Mutating an antibody Fv against a bacterial biotin carboxyl carrier protein

The target is the biotin carboxyl carrier protein subunit of bacterial acetyl-CoA carboxylase: MPEEIKAHITGVVFEIAATPGARVAAGDPVIVLESMKMEIPVEAPRDGAVKEILVREGQTVQEGDVVALLE

The starting Fv, with its heavy (H:) and light (L:) chains each numbered sequentially, is: VH: QVQLVQSGAEVKKPGSSVKVSCKASGGSLSRSDIIWVRQAPGQGLEWMGRIMPLLDMTNYAQKFQGRVTITADKSTTTAYMELSSLRSEDTAVYYCARVVFRNGASTIEDWGQGTLVTVSS VL: DIQMTQSPSTLSASVGDRVTITCRASQSVRDRLAWYQQKPGKAPKLLIYKASILQSGVPSRFSGSGSGTEFTLTISSLQPDDFATYYCQQYRRMTFTFGQGTKLEIK

Computed backbone of the complex, before any changes:
């Protein structure tokens, strides 16, 4: 059952750091947000594979938005 | 504009730990990423890890995962790097540095003066 | 982690020469690539960011090019002040890995 990865802060998607099918470890950035003049990672909550990326570079997200799915 | 002042040189025995401090003056840590970079004698720059003090988030280079701990104390505007299980190849100058996100790039703008850590054989 | 490999390790050149240093990444870093100059006993100085954008105050004889996995730093006419070690550094995915450095020696 895929786990939802959510933005923990409002910001603009600066970088998609992992693509669908990529293996990630807990703590690896999946999406990088620009907020407060900083790069802020949205991290994988556990080891796994990225199932889907739900956002695009330049897209604004709100805190709590689902940005990716982890298998 | 921001000045990073590090703790003094240390001599350590193999198997011990070292904790280097990095105090920011003329600014705050709350909107700065602090990274730690080392340079062994005659060698290149080697990134060790990063802390975002505002969010208390850390990320470590894979080589140092499990041996390095980076922390920050926002009340004293000081970051710390602790390296455990020291070996002779850990002899290096250890730098803290401030990373700023500007114009779509993360650039290293301010460097501490460096802290020499010597691990005796 | 993304590995960065520079070549050459050491480069000897004369004042006025055009020199080129190359940097290769183990996986794409897109344009998230910076170049630094370090002189003995000093902190590194930023020259280029986003692979090709010249930092303010850096002489126009410095230029950068490339994207993805292969990058170059070029000094069009070497000056005595350019004796230093040069590093590429990637900043993709919240990591900051450096190449091993290129020592530029003036003949």
């Amino acid at each position: 059952m895929p786990e939802e990865i959510k933005a923990h802060i409002t910001g603009v998607v600066f970088e998609i750091a992992a693509t669908p099918g990529a293996r990630v470890a807990a703590g690896d950035p999946v999406i990088v947000l620009e907020s407060m003049k900083m790069e802020i990672p949205v991290e994988a909550p556990r080891d796994g594979a990225v199932k889907e990326i739900l956002v695009r570079e330049g897209q604004t997200v709100q805190e709590g938005d689902v940005v990716a799915l982890l298998e | 504009q921001v000045q990073l002042v590090q703790s003094g040189a240390e001599v350590k025995k193999p198997g011990s730990s070292v904790k280097v401090s990095c105090k920011a003056s003329g600014g705050s840590l709350s909107r700065s990423d602090i990274i730690w970079v080392r340079q062994a004698p005659g060698q290149g720059l080697e990134w060790m890890g990063r802390i975002m003090p505002l969010l208390d988030m850390t990320n470590y280079a894979q080589k140092f995962q499990g041996r390095v701990t980076i922390t920050a104390d926002k009340s004293t505007t000081t970051a710390y790097m602790e390296l455990s299980s020291l070996r002779s190849e850990d002899t290096a100058v250890y730098y803290c540095a401030r990373v700023v996100f500007r114009n779509g790039a993360s650039t290293i703008e301010d460097w501490g003066q460096g802290t020499l850590v010597t691990v005796s054989s | 982690d993304i590995q960065m490999t520079q070549s050459p390790s050491t480069l000897s050149a004369s004042v006025g020469d055009r020199v080129t240093i190359t940097c290769r990444a183990s996986q794409s870093v897109r344009d998230r690539l910076a170049w630094y100059q370090q002189k003995p006993g000093k902190a590194p100085k930023l020259l280029i960011y986003k692979a090709s954008i010249l930092q303010s105050g850096v002489p126009s004889r410095f230029s950068g090019s490339g994207s993805g996995t292969e990058f170059t730093l070029t000094i069009s006419s070497l000056q005595p002040d350019d004796f230093a070690t040069y590093y590429c550094q990637q900043y993709r995915r919240m990591t900051f890995t450096f190449g091993q450095g290129t020592k530029l020696e003036i003949k």

All structures and outcomes here are computed predictions, plausible but untested by experiment.

Design 1. L:Arg30Pro in CDR-L1 and L:Arg92Asp in CDR-L3 replace arginines that form salt bridges with the target's Glu57 and Glu15, respectively. Set against the starting baseline, the variant's predicted affinity comes out behind. It cannot be placed reliably on the target. Losing positive charge and bringing an aspartate toward Glu15 probably both hurt.

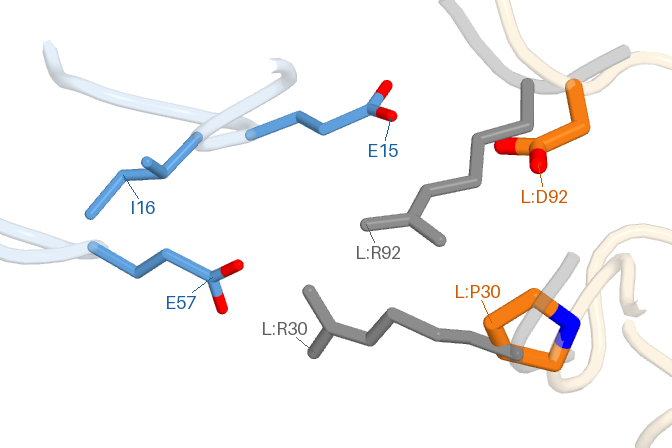
L:Arg92Asp and L:Arg30Pro near the target's Glu15, Ile16 and Glu57, with old side chains gray, new ones orange and target residues blue. In every panel, a dashed line is a polar contact in that particular model; the description keeps to bonds found in a majority of the models.

Design 2. L:Arg32Trp changes a CDR-L1 residue lying against the target's Phe14, and L:Arg93Lys changes a CDR-L3 residue that touches the target's Ala17 and hydrogen-bonds to its backbone. With this pair, predicted binding gets worse. No dependable binding geometry emerges. Tryptophan may be too bulky, or lysine may fail to reproduce arginine's hydrogen bonding.

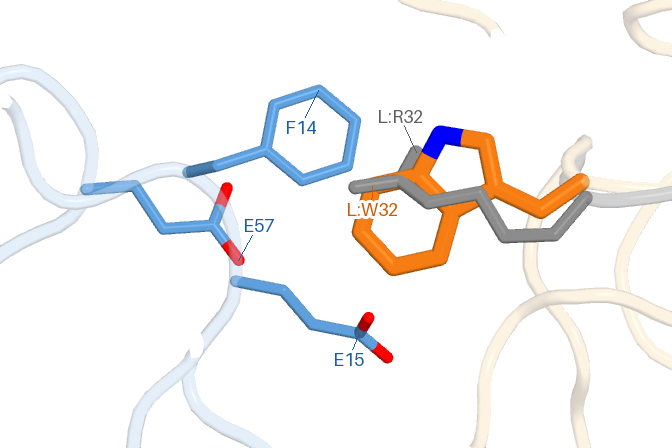
L:Arg32Trp, overlaid on the baseline pose, with the target's Phe14, Glu15 and Glu57.

Design 3. H:Leu54Arg alters a CDR-H2 contact with the target's Met36. Alongside it, L:Arg93Glu alters the Ala17 contact, and L:Met94Leu changes a CDR-L3 residue resting on the target's Val32, Glu39 and Pro41. Together they push predicted binding downward. The pose is uncertain, but charge in place of a nonpolar contact and a glutamate facing an acidic surface are plausible liabilities.

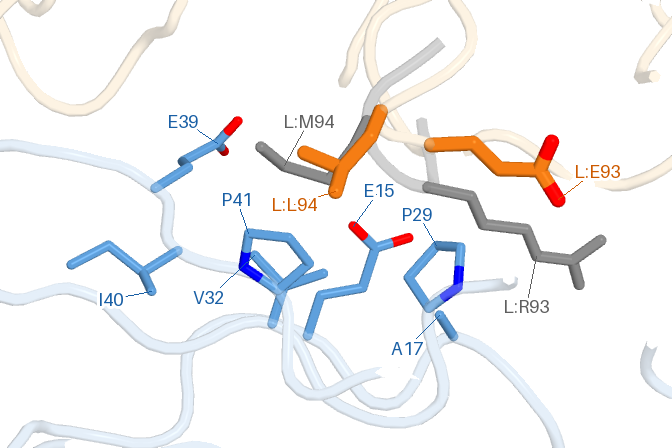
L:Met94Leu and L:Arg93Glu, overlaid on the baseline pose, with target residues including Glu15, Ala17, Val32 and Pro41.

Design 4. H:Thr58Arg changes a CDR-H2 residue with no lasting target contact. H:Phe101Leu changes the CDR-H3 residue nestled among the target's Phe14, Glu34, Lys37, Met38 and Glu39. For the complex, the pair is predicted to be roughly affinity-neutral, and the baseline stands. H:Arg58 stays off the target while H:Leu101 keeps the same neighbors, suggesting that this site needs hydrophobic bulk more than a ring.

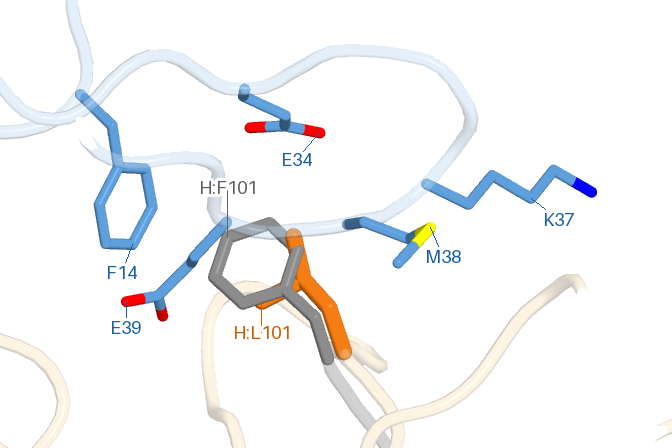
H:Phe101Leu among the target's Phe14, Glu34, Lys37, Met38 and Glu39.

Design 5. H:Asp33Thr, at a CDR-H1 position that grazes the target's Met38, accompanies the same H:Phe101Leu. The variant's predicted affinity comes out far ahead, and it becomes the baseline. H:Thr33 still only brushes Met38, while H:Leu101 adds a hydrogen bond between its backbone and that of the target's Lys37. H:Met52 now reaches Met38 and L:Arg30 touches Glu15, although H:Arg102 sits near the like-charged Lys37. Comparison with design 4 hints that removing the aspartate helps against this acidic target, but neither mutation is tested alone.

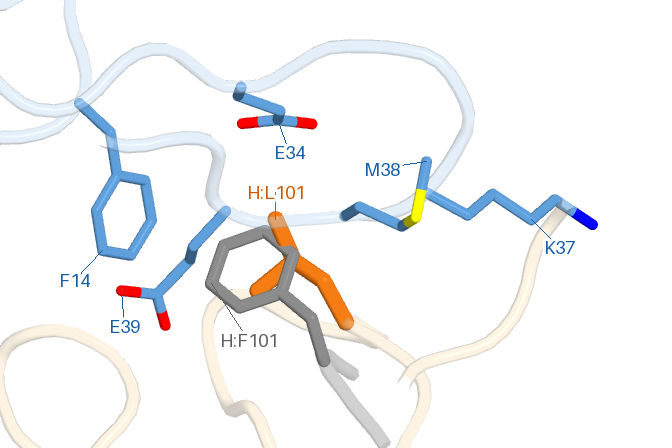
H:Phe101Leu with the target's Phe14, Glu34, Lys37, Met38 and Glu39.

Design 6. L:Arg32Pro replaces an arginine that, in this baseline, forms a salt bridge with the target's Glu15. With proline here, predicted binding gets worse. L:Pro32 makes no stable contact, and L:Arg93 also loses its salt bridge to Glu15 and its contact with the target's Pro29. Lost charge pairing, perhaps with a distorted loop, seems to outweigh new contacts from L:Tyr91 and L:Met94.

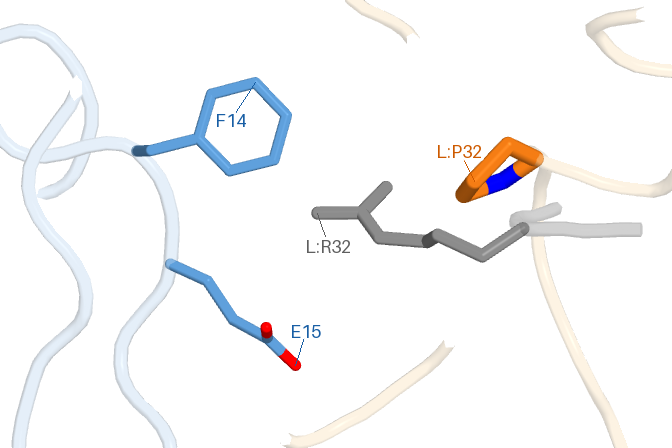
L:Arg32Pro beside the target's Phe14 and Glu15.

Design 7. H:Met52Val shortens a CDR-H2 side chain spanning the target's Met38, Ile40 and Pro41, while L:Arg32Glu reverses the charge paired with Glu15. These mutations push predicted binding downward. H:Val52 retains only Met38, and L:Glu32 lies near the target's Glu15 and Glu39, where repulsion is likely. L:Arg30 switches its salt bridge from Glu57 to Glu15. Either mutation could account for the decline.

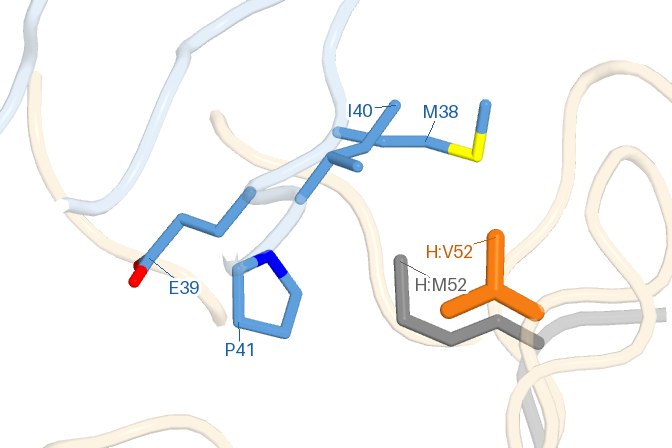
H:Met52Val with the target's Met38, Glu39, Ile40 and Pro41.

Design 8. H:Ser32Ala changes a CDR-H1 residue in faint contact with the target's Met38, and H:Leu101Gly removes the side chain lodged between Phe14 and the Lys37 loop. The model treats the pair as affinity-reducing. H:Ala32 loses contact, and H:Gly101 merely skims Lys37 and Met38. H:Leu55 moves from the target's Ile40 to His8 and Ile9, H:Ser106 loses its hydrogen bond to Glu39, and H:Arg50 pairs with Glu43. The binder seems to shift once a hydrophobic anchor is gone.

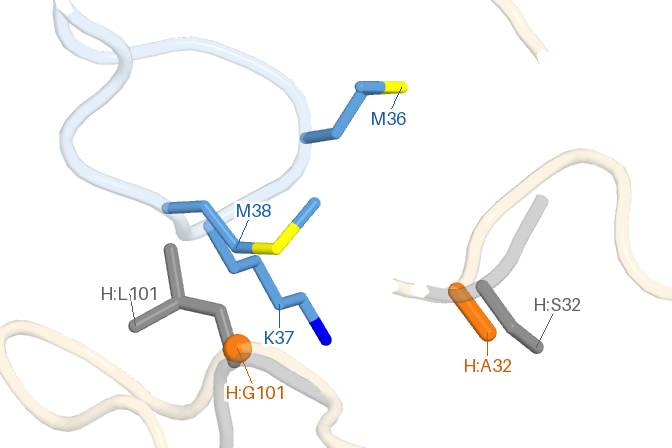
H:Leu101Gly and H:Ser32Ala, with the old binder overlaid on the new pose, near the target's Met36, Lys37 and Met38.

Design 9. L:Arg92Lys keeps the positive charge of a residue paired with the target's Glu15. Against the baseline, its predicted affinity comes out behind. The lysine hardly reaches Glu15, L:Arg30 forms a salt bridge there instead, and H:Met52 loses Met38. Arginine's reach and broad guanidinium group apparently matter beyond charge alone.

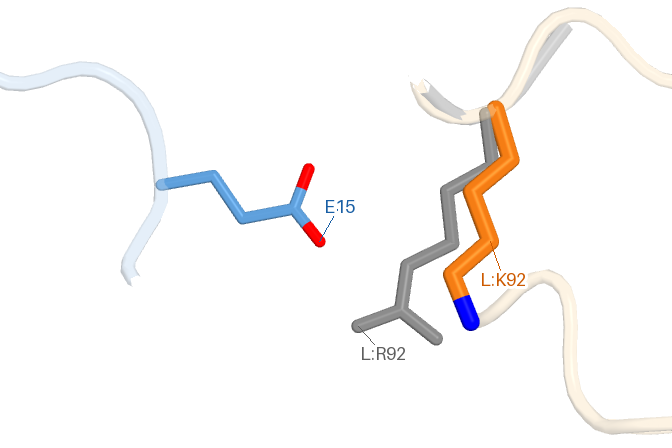
L:Arg92Lys beside the target's Glu15.

Design 10. H:Leu101Glu puts an acid at the position beside the target's Phe14, Glu34 and Glu39. L:Arg30Asn and L:Arg32Phe remove arginines paired with Glu57 and Glu15, respectively. With all three, predicted binding gets much worse. The model finds no trustworthy pose. Burying a carboxylate among glutamates is probably costly, though its effect cannot be separated from the lost salt bridges.

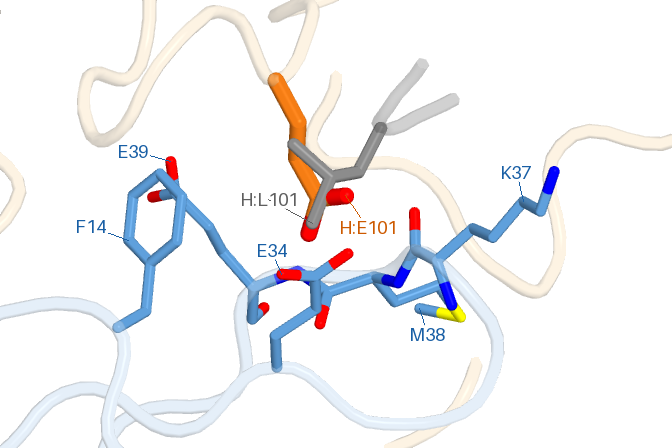
H:Leu101Glu with the target's Phe14, Glu34, Lys37, Met38 and Glu39.

Design 11. In CDR-H3, H:Arg102Asp reverses a charge near the target's Lys37, and H:Ser106Gly removes a hydroxyl that hydrogen-bonds to Glu39. The pair pushes predicted binding sharply downward. The binder's placement becomes unreliable. Aspartate might suit Lys37 locally, but added negative charge, a lost hydrogen bond and a looser loop could outweigh that.

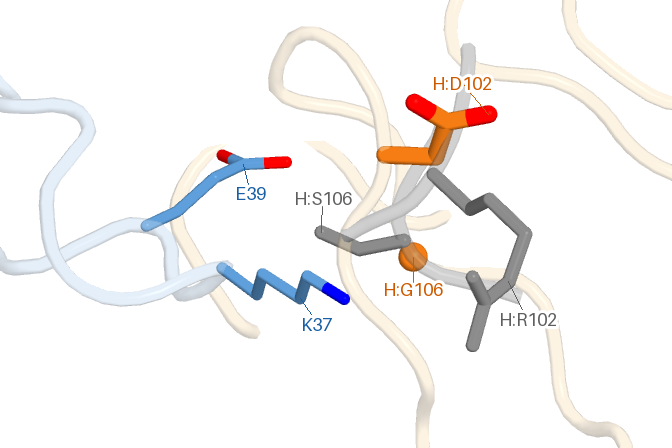
H:Ser106Gly and H:Arg102Asp, overlaid on the baseline pose, with the target's Lys37 and Glu39.

Design 12. H:Met52Leu changes only the side chain that covers the target's Met38, Ile40 and Pro41. It is predicted to be affinity-enhancing and joins the baseline. H:Leu52 touches just Ile40, while L:Arg30 gains a salt bridge to Glu15 and L:Arg93 loses one. These contacts do not explain the gain, although leucine's lower flexibility may make it cheaper to hold in place.

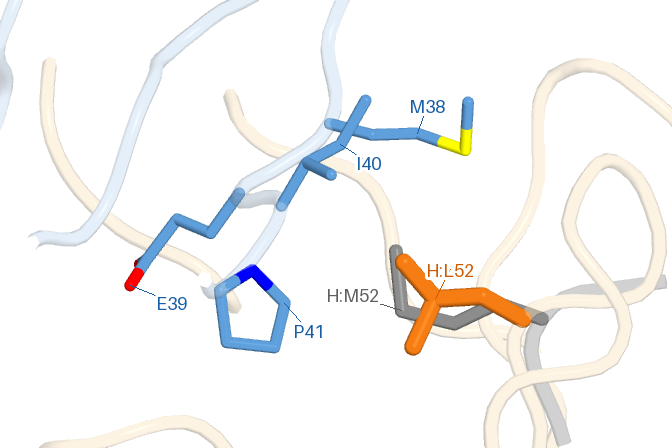
H:Met52Leu with the target's Met38, Glu39, Ile40 and Pro41.

Design 13. H:Gly104Phe enlarges a CDR-H3 residue that grazes the target's Phe14. H:Ser106His replaces the hydrogen-bond partner of Glu39, and L:Met94Asn replaces a side chain lying on Glu39 and Pro41. The variant's predicted affinity comes out far behind. With no credible pose, crowding in CDR-H3 and lost nonpolar contact are only possible explanations.

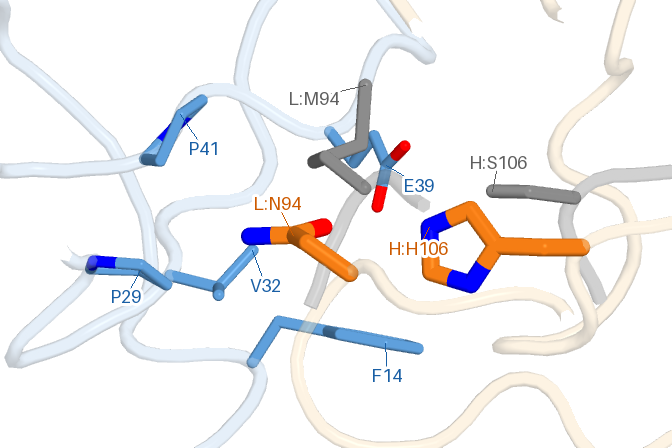
L:Met94Asn and H:Ser106His with the target's Phe14, Pro29, Val32, Glu39 and Pro41.

Design 14. H:Leu101Phe restores the ring beside the target's Phe14, L:Arg30Asn removes salt bridges to Glu15 and Glu57, and L:Tyr91Gln changes a CDR-L3 residue without persistent target contact. For this combination, predicted binding gets better, making it the baseline. H:Phe101 keeps the same neighbors but loses the backbone hydrogen bond to Lys37, and neither L:Asn30 nor L:Gln91 holds on to the target. However, L:Arg32 gains a salt bridge to Glu39, while L:Arg92 and L:Arg93 form backbone-mediated hydrogen bonds with the target's Ile16 and Glu15, respectively. The light chain may be seated better, but no single mutation can be credited.

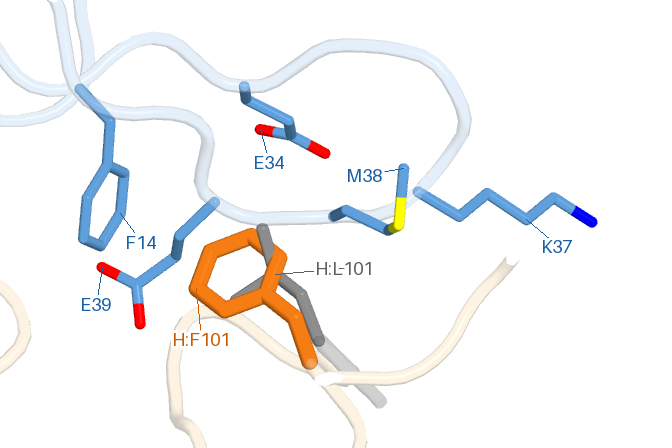
H:Leu101Phe among the target's Phe14, Glu34, Lys37, Met38 and Glu39.

Design 15. H:Leu52Tyr enlarges the residue against the target's Ile40, H:Ser106Val removes the hydroxyl bonded to Glu39, and L:Met94Gly deletes a side chain covering Val32, Glu39, Ile40 and Pro41. Together they push predicted binding steeply downward. No convincing complex emerges, perhaps because the changes crowd one site, empty another and break a hydrogen bond.

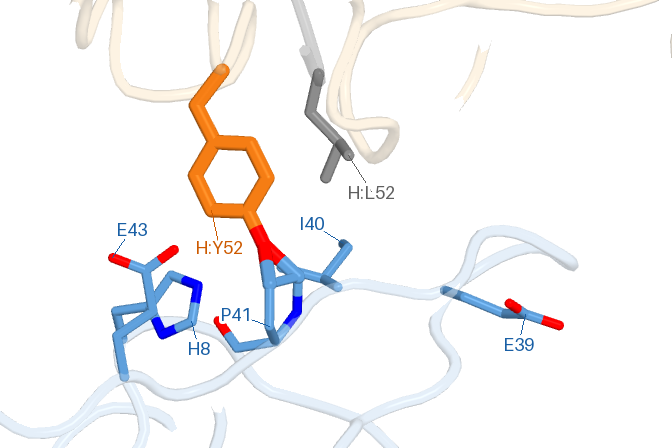
H:Leu52Tyr with the target's His8, Glu39, Ile40, Pro41 and Glu43.

The best overall is design 14, predicted to bind far better than the start. It carries H:Asp33Thr, H:Met52Leu, L:Arg30Asn and L:Tyr91Gln, and its sequence is: VH: QVQLVQSGAEVKKPGSSVKVSCKASGGSLSRSTIIWVRQAPGQGLEWMGRILPLLDMTNYAQKFQGRVTITADKSTTTAYMELSSLRSEDTAVYYCARVVFRNGASTIEDWGQGTLVTVSS VL: DIQMTQSPSTLSASVGDRVTITCRASQSVNDRLAWYQQKPGKAPKLLIYKASILQSGVPSRFSGSGSGTEFTLTISSLQPDDFATYYCQQQRRMTFTFGQGTKLEIK

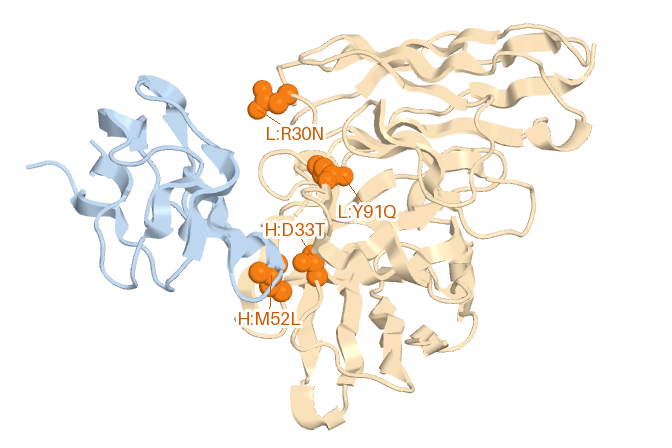
The final complex, with the target pale blue, the binder pale orange and side chains that differ from the start as orange spheres.

The predictions favor hydrophobic coverage of the target from Met36 to Pro41. H:101 suits phenylalanine or leucine, reaching Phe14 as well, whereas variants with glycine or glutamate there fare poorly. Leucine beats methionine at H:52 against Ile40, and H:Leu54, H:Leu55, H:Met57 and L:Met94 complete the nonpolar surface.

Around the target's Glu15 and Glu39, the predictions favor arginine at L:32, L:92 and L:93 and a small hydrogen-bonding serine at H:106, though the evidence for L:93 and H:106 comes only from combined mutations. The salt bridge from L:30 to Glu57 appears dispensable, and a neutral residue at H:33 may help. They disfavor adding acids to the interface, putting proline at L:32, swapping L:Arg92 for lysine, and stripping the side chains from H:101 or L:94.